Antibody Fv variants against an Imm33 domain-containing protein

The target is a bacterial immunity protein Imm33 domain-containing protein.

Target sequence: MINNSDFGGFIVSNNILEGKPIRYTFRDQSSIPQLNGWNLLSIEDDEEYLSDAANFKILGADSIYEIAPVMLEIFEAPYGTDLCWLYEEGVHVGFYDLIEERETTIEEILSSAK

Starting Fv, with heavy and light chains each numbered sequentially: VH: QVQLQESGPGLVKPSETLSLTCTVSGFSTFLQRLHWVRQAPGKGLEWLGVINLIRYTEYNTPFTSRLTISVDTSKNQFSLKLSSVTAADTAVYYCARLLSTYFDHWGQGTLVTVSS VL: EIVLTQSPDFQSVTPKEKVTITCRASQSVDNLLHWYQQKPDQSPKLLIKHASTLASGIPSRFSGSGSGTDFTLTINSLEAEDAATYYCQQSEQWPFTFGQGTKLEIK

Predicted structure:
Amino acid sequence: MINNSDFGGFIVSNNILEGKPIRYTFRDQSSIPQLNGWNLLSIEDDEEYLSDAANFKILGADSIYEIAPVMLEIFEAPYGTDLCWLYEEGVHVGFYDLIEERETTIEEILSSAK
Amino acid sequence: QVQLQESGPGLVKPSETLSLTCTVSGFSTFLQRLHWVRQAPGKGLEWLGVINLIRYTEYNTPFTSRLTISVDTSKNQFSLKLSSVTAADTAVYYCARLLSTYFDHWGQGTLVTVSS
Amino acid sequence: EIVLTQSPDFQSVTPKEKVTITCRASQSVDNLLHWYQQKPDQSPKLLIKHASTLASGIPSRFSGSGSGTDFTLTINSLEAEDAATYYCQQSEQWPFTFGQGTKLEIK
């Protein structure tokens, strides 16, 4: 079981918790030490939705493992990581790097900007 | 062609609120990290704060009680309000876009003078 | 907060010479250290990102190195147009901070 406080907290859109697809994930610095800087947004999250903090939850690693285990594979990626999720027939198949503007791999994600 | 342009009154009286707007073109404010940085005459750069894409704000410590950063997505604009200004707040104010962890685009800056 | 200390504050330099500017962080910023050039009456311009990566359109005479706490901006063969103030900036943690600046003038 991956219920480990060393991972800290992820910010996750409620739309994702309600089963909508993850579209964007990014890692930013946080002034809250318990947050690891990772954010997960759904394609359903429009600008009005993003403006309301009540639409987001803080999740630990074991909850992330249940809904988006790949986030634990890329956990060590540096601040400034900015990714779009790519799907084929509803299945996550890869990432698009929004900074470099190209498809990327987990290996490249972990090595960028270190 | 990403562009940022600051605008607002060039003169503000002490104890009043400094209010600036950054107008953005060439990209949508959606999914962007937009910052304010200032530079007092003859001095260095001072980071003021940011509003991120989920409207979370971070402010530099001296400004936490006086600073408000907001966005108006219908106008593709960001705003800065700094209350209770003094002469120490006289500076050129820049809006800037953060890409990854660095500022890739800056506005041209607007001078605000705080004077009676 | 992380303090960035640049050296020197000011340097007068002959064209074609090599210039070295240092930035020391009060704690590790890994490679989250960036360099900007600011000419008089202009906005800052990105030169180097992530300690050592040249920004788009920046001449190859500029380079950056370092990690952790000690960083260097180097200008190989200074040009007259390089007269400006140079700033380092860290983005490891809030608040983001800048060095105090290094002003280069041409002799």

All structures and changes in binding described here are computed predictions, not experimental observations.

The first mutant combines two edits in CDR-H2, L to F at heavy position 53 and R to F at heavy position 55, and it underperforms the starting baseline in silico by a wide margin. In the baseline, heavy L53 rests against target F26 and heavy R55 against target S51. The mutant cannot be placed reliably on the target, so its contacts are unknown, and the loss cannot be assigned to either edit alone.

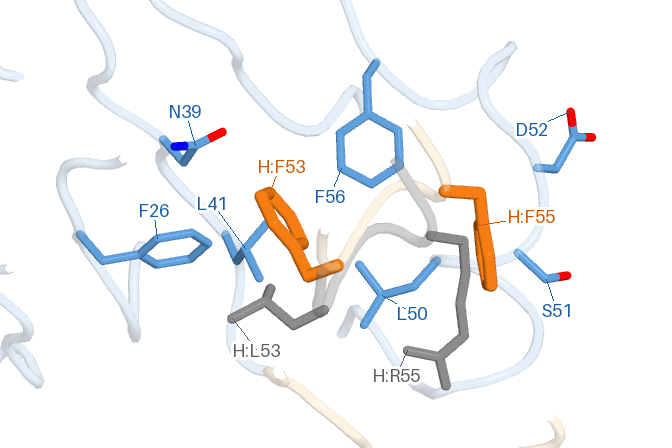
L to F at heavy position 53 and R to F at heavy position 55 near target F26, L41 and S51, with old side chains gray, new ones orange and target residues blue. Throughout, dashed lines are the polar contacts of just the one model drawn; the text counts only contacts that most of the models share.

With S to L at heavy position 100, in CDR-H3, the design severely underperforms in silico. The serine lies against target I99, whereas the leucine mutant has no dependable binding mode. A bulky, branched side chain may not fit the space that serine occupies.

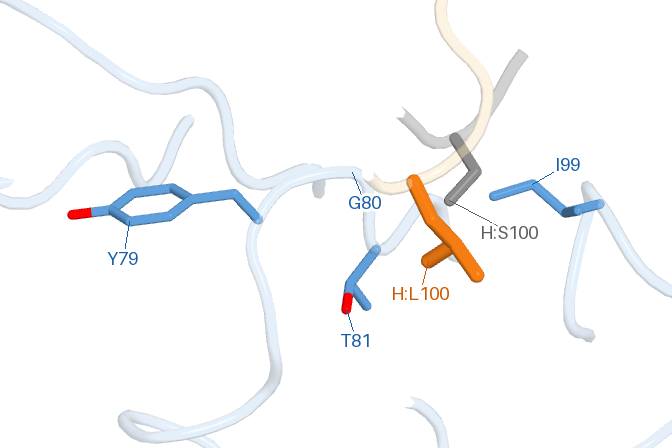
S to L at heavy position 100, beside target Y79, G80 and I99.

Changing F to K at heavy position 30, in CDR-H1, gives a mutant that underperforms in silico. The phenylalanine ring covers target D46, E47 and L50, but lysine makes no lasting contact. Despite the acidic residues, this patch appears to reward nonpolar packing more than a flexible positive charge.

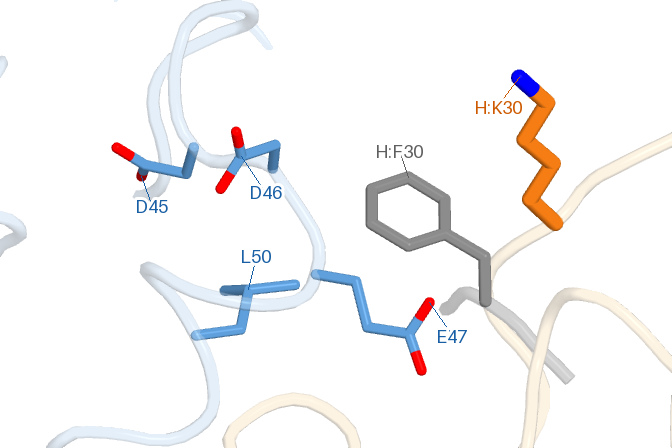
F to K at heavy position 30, with target D46, E47 and L50.

A mutant with W to Y at light position 94, in CDR-L3, outperforms the baseline in silico. Tryptophan lies along target Q29, S30 and S31 and hydrogen bonds to the Q29 backbone. Tyrosine keeps only the packing on Q29 and S30, while heavy Y56 gains contact with target A53. The smaller ring may sit more comfortably against this loop, though the contacts do not clearly explain the gain. This mutant becomes the baseline.

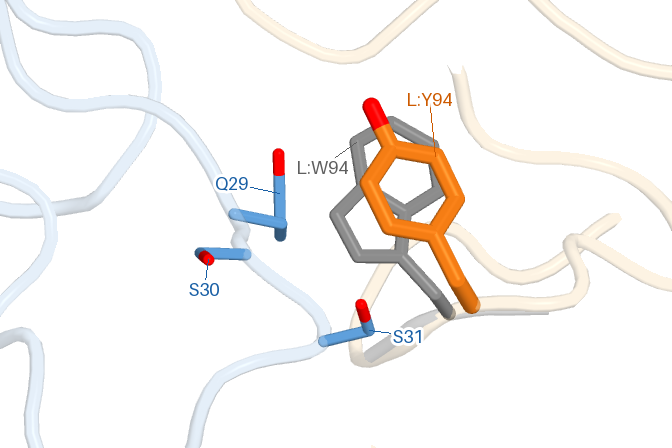
W to Y at light position 94, against target Q29, S30 and S31.

Editing F to Y at heavy position 30 leaves performance in silico about the same. The ring still meets target D46, E47 and L50, and tyrosine adds a hydrogen bond to the backbone of target D45. That bond may only repay the cost of taking the hydroxyl out of water. The baseline keeps phenylalanine.

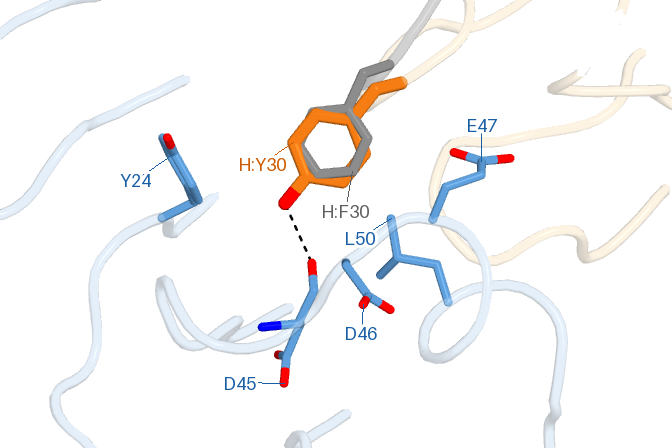
F to Y at heavy position 30, near target D45, D46, E47 and L50.

The mutant carrying R to F at heavy position 33, in CDR-H1, greatly underperforms in silico. Arginine packs against target D28 and forms salt bridges with target D28 and D82. Phenylalanine offers these carboxylates neither charge nor hydrogen bonds, which probably explains why no credible complex is predicted.

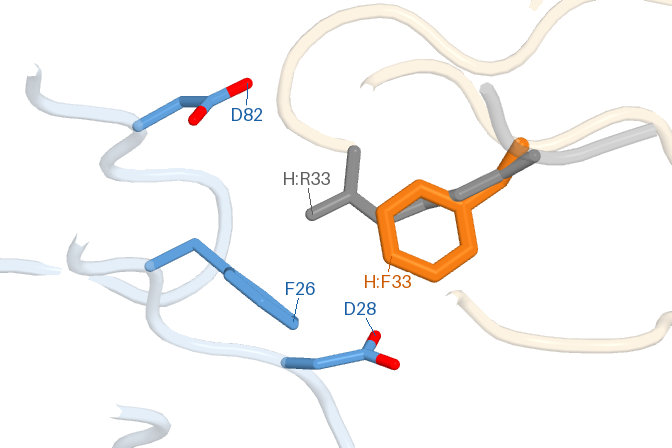
R to F at heavy position 33, with target F26, D28 and D82.

Pairing F to Y at heavy position 30 with S to R at light position 91, in CDR-L3, yields a mutant that underperforms heavily in silico. In the baseline, heavy F30 sits on target D46, E47 and L50, and the backbone of light S91 hydrogen bonds to target Q29. The mutant's placement is too uncertain to read contacts from. Since the tyrosine alone is neutral on this baseline, the arginine is the likely cause, perhaps through crowding near Q29.

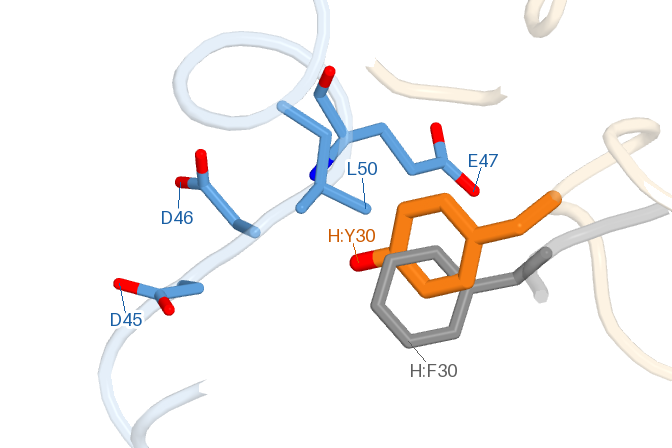
F to Y at heavy position 30 near target D46, E47 and L50, with the mutant laid onto the baseline's pose.

With L to I at heavy position 99, in CDR-H3, the design roughly matches the baseline in silico. Either isomer touches target I99, although neighboring heavy S100 loses its contact with that residue. The site seems to accept both hydrophobic shapes, and leucine stays.

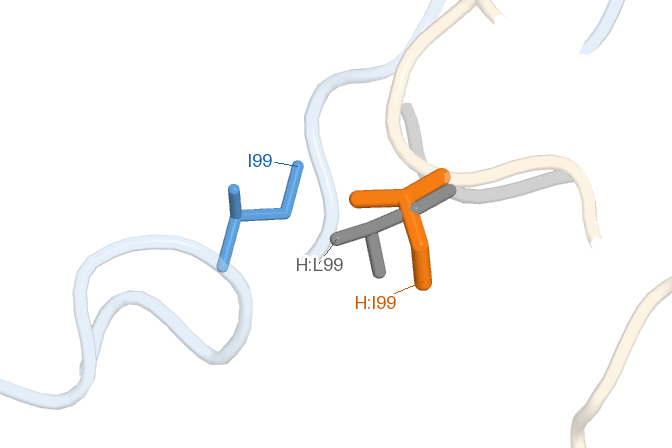
L to I at heavy position 99, next to target I99.

A change of E to S at heavy position 58, in CDR-H2, underperforms in silico. Glutamate packs against target S31 and hydrogen bonds to both its backbone and its side chain. Serine retains only the side-chain bond, and heavy Y56 shifts from target A53 to target I32. Glutamate's reach and its carboxylate probably give a better hold on this loop.

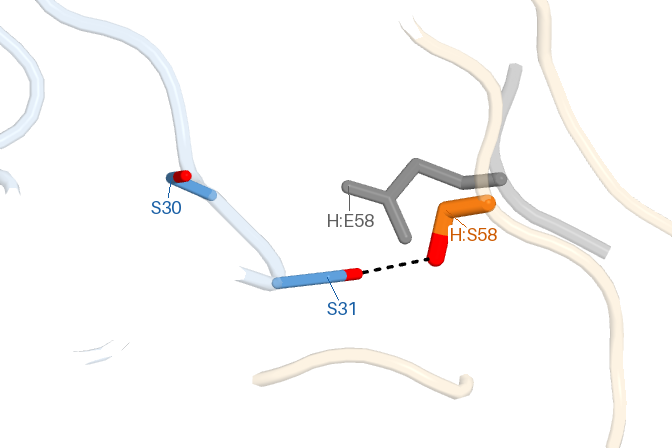
E to S at heavy position 58, beside target S30 and S31.

Together, Y to Q at heavy position 56, in CDR-H2, and L to M at heavy position 98, in CDR-H3, outperform the baseline in silico. Tyrosine's packing on target A53 gives way to a glutamine that only grazes target I11 and N39. Neither residue at heavy position 98 contacts the target consistently. Elsewhere, heavy L53 gains target L41, while heavy S100 loses target I99 and light Y94 loses target S30. These shifts offer no clear explanation, and neither edit is tested alone. Both are carried into the baseline.

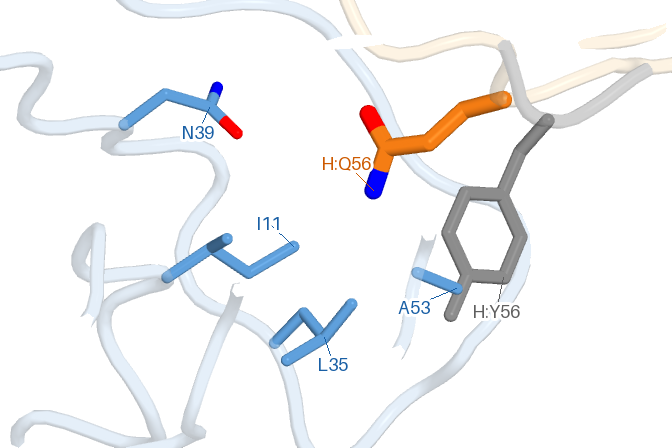
Y to Q at heavy position 56, among target I11, N39 and A53.

Editing R to Q at heavy position 33 makes the design underperform sharply in silico. Glutamine hydrogen bonds to target D28, but the salt bridges to target D28 and D82 disappear, as does the contact between heavy L53 and target L41. Taken with the phenylalanine mutant, this suggests that the site needs positive charge and that polarity alone is not enough.

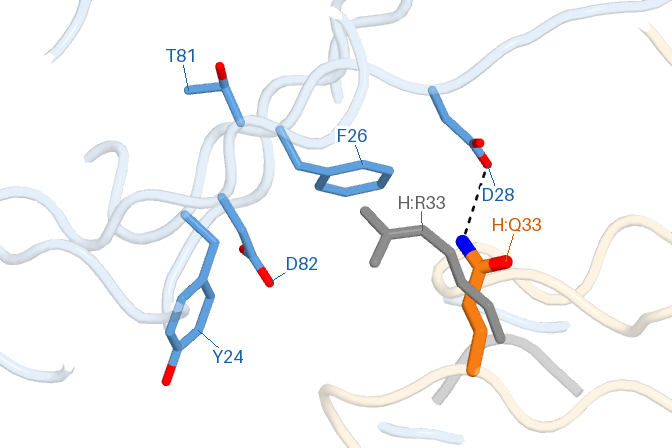
R to Q at heavy position 33, near target F26, D28 and D82.

A mutant with D to E at light position 30, in CDR-L1, runs level with the baseline in silico. Neither acid engages the target steadily, so the extra length probably matters little. Heavy F30 trades target Y24 for D46, heavy S100 regains target I99, and heavy L53 loses target L41, with no evident net effect. The edit is not kept.

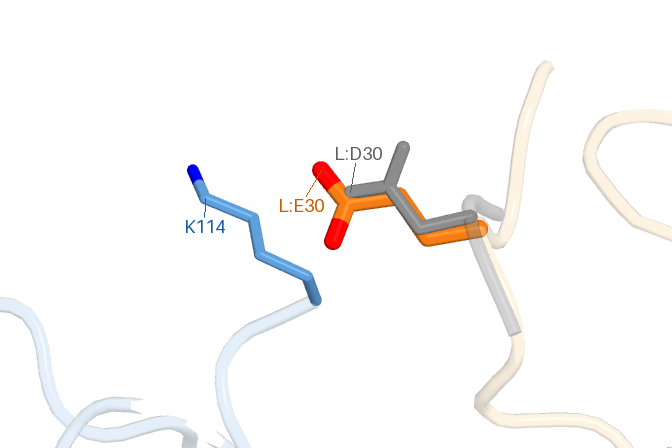
D to E at light position 30, with target K114.

Changing S to H at heavy position 100 produces a mutant that underperforms in silico. Serine in this baseline only brushes target Y79, G80 and I99. Histidine packs against target I99, and heavy Q56 gains a hydrogen bond to target N39, so the contacts do not account for the loss. As with leucine, the larger side chain may be hard to accommodate.

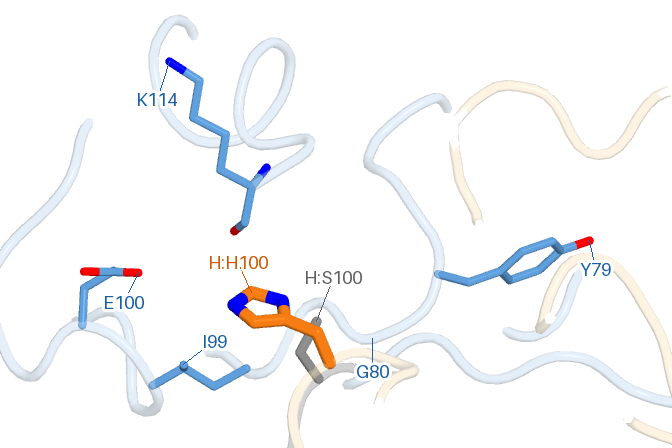
S to H at heavy position 100, near target Y79, G80 and I99.

The combination of T to I at heavy position 101, in CDR-H3, and S to M at light position 91 underperforms in silico. Isoleucine keeps threonine's contact with target Y79 and also reaches target Q29, while methionine preserves the backbone hydrogen bond to Q29. Heavy S100 gains contacts with target G80 and I99, but heavy F30 loses target Y24 and heavy L53 loses target L41. Added bulk near Q29 may shift the Fv at the expense of packing elsewhere, although the effects of the edits cannot be separated.

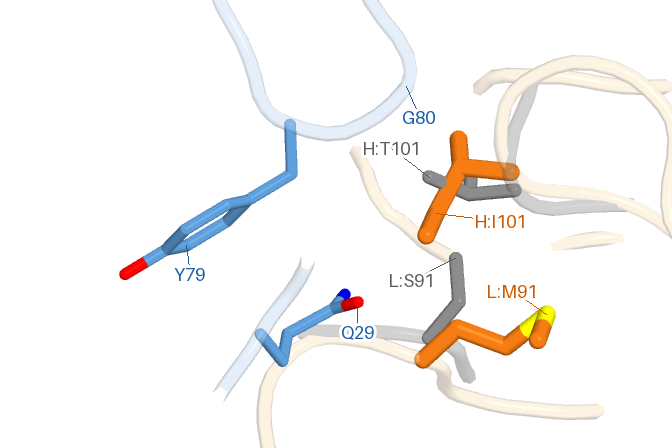
T to I at heavy position 101 and S to M at light position 91, around target Q29, Y79 and G80.

With L to R at heavy position 53, the design outperforms the baseline in silico. Leucine here contacts target L41 and L50. Arginine instead lies against target F26 and forms salt bridges with target D28 and D82, while heavy R33 gives up its bridge to D82. Heavy L31 picks up target L41 and L50, and heavy F30 gains target D46. The likely benefit is more positive charge at the aspartates while the hydrophobic patch stays covered. The edit joins the baseline.

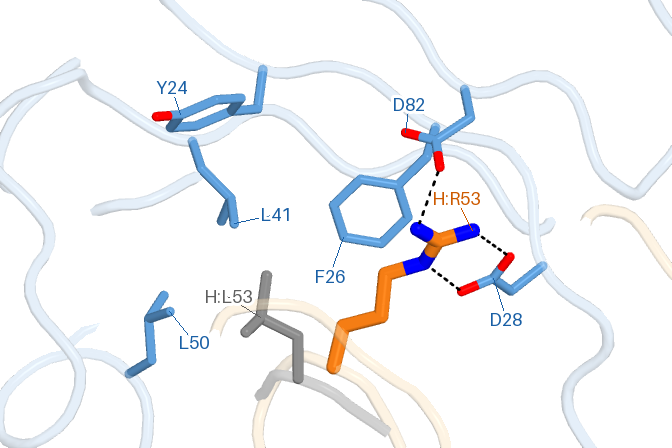
L to R at heavy position 53, with target F26, D28, L41, L50 and D82.

An edit of F to L at heavy position 30 performs on a par with the baseline in silico. Phenylalanine spans target Y24, D46, E47 and L50, whereas leucine meets only E47. The lost contacts cost surprisingly little, so in this background a nonpolar side chain may suffice without a ring. Phenylalanine is retained.

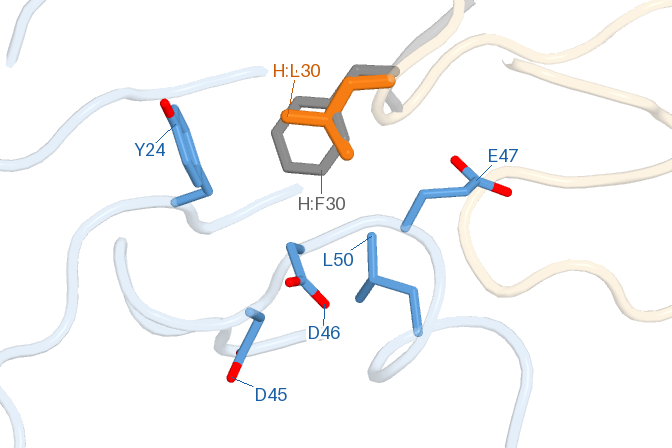
F to L at heavy position 30, beside target Y24, D46, E47 and L50.

The best design overall carries W to Y at light position 94, together with L to R at position 53, Y to Q at position 56 and L to M at position 98 of the heavy chain. It far outperforms the starting Fv in silico, and its interface is predicted with confidence.

Final sequence: VH: QVQLQESGPGLVKPSETLSLTCTVSGFSTFLQRLHWVRQAPGKGLEWLGVINRIRQTEYNTPFTSRLTISVDTSKNQFSLKLSSVTAADTAVYYCARMLSTYFDHWGQGTLVTVSS VL: EIVLTQSPDFQSVTPKEKVTITCRASQSVDNLLHWYQQKPDQSPKLLIKHASTLASGIPSRFSGSGSGTDFTLTINSLEAEDAATYYCQQSEQYPFTFGQGTKLEIK

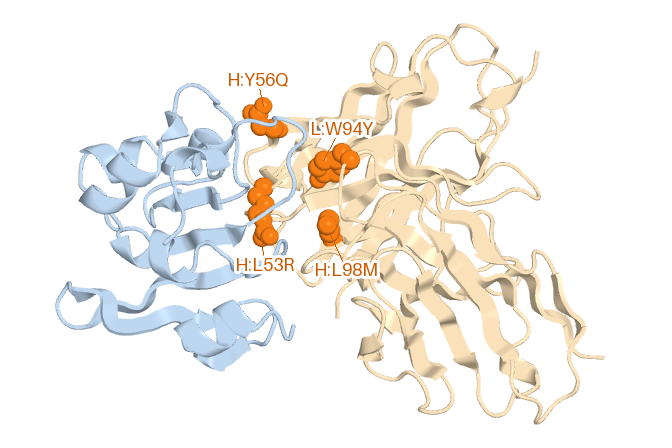
The whole final complex, with the target pale blue, the binder pale orange and the side chains that differ from the start as orange spheres.

Against this target, the predictions favor arginines at heavy positions 33 and 53, facing the acidic site formed by target D28 and D82. Nonpolar packing surrounds them, with heavy L31 on target Y24, L41 and L50, and heavy I54 on target I11, L41 and F56, though neither position is varied here. Heavy position 30 accepts phenylalanine, tyrosine or leucine, and heavy position 99 accepts leucine or isoleucine. Along the target loop from Q29 to S31, predicted binding is better with glutamate at heavy position 58 and tyrosine at light position 94. Heavy Q56 and M98 are supported only as a pair.

The predictions disfavor removing the charge at heavy position 33, placing lysine at heavy position 30, shortening heavy E58 to serine and enlarging heavy S100. Larger residues at light position 91, isoleucine at heavy position 101 and phenylalanines at heavy positions 53 and 55 also call for caution, although that evidence comes from combined edits.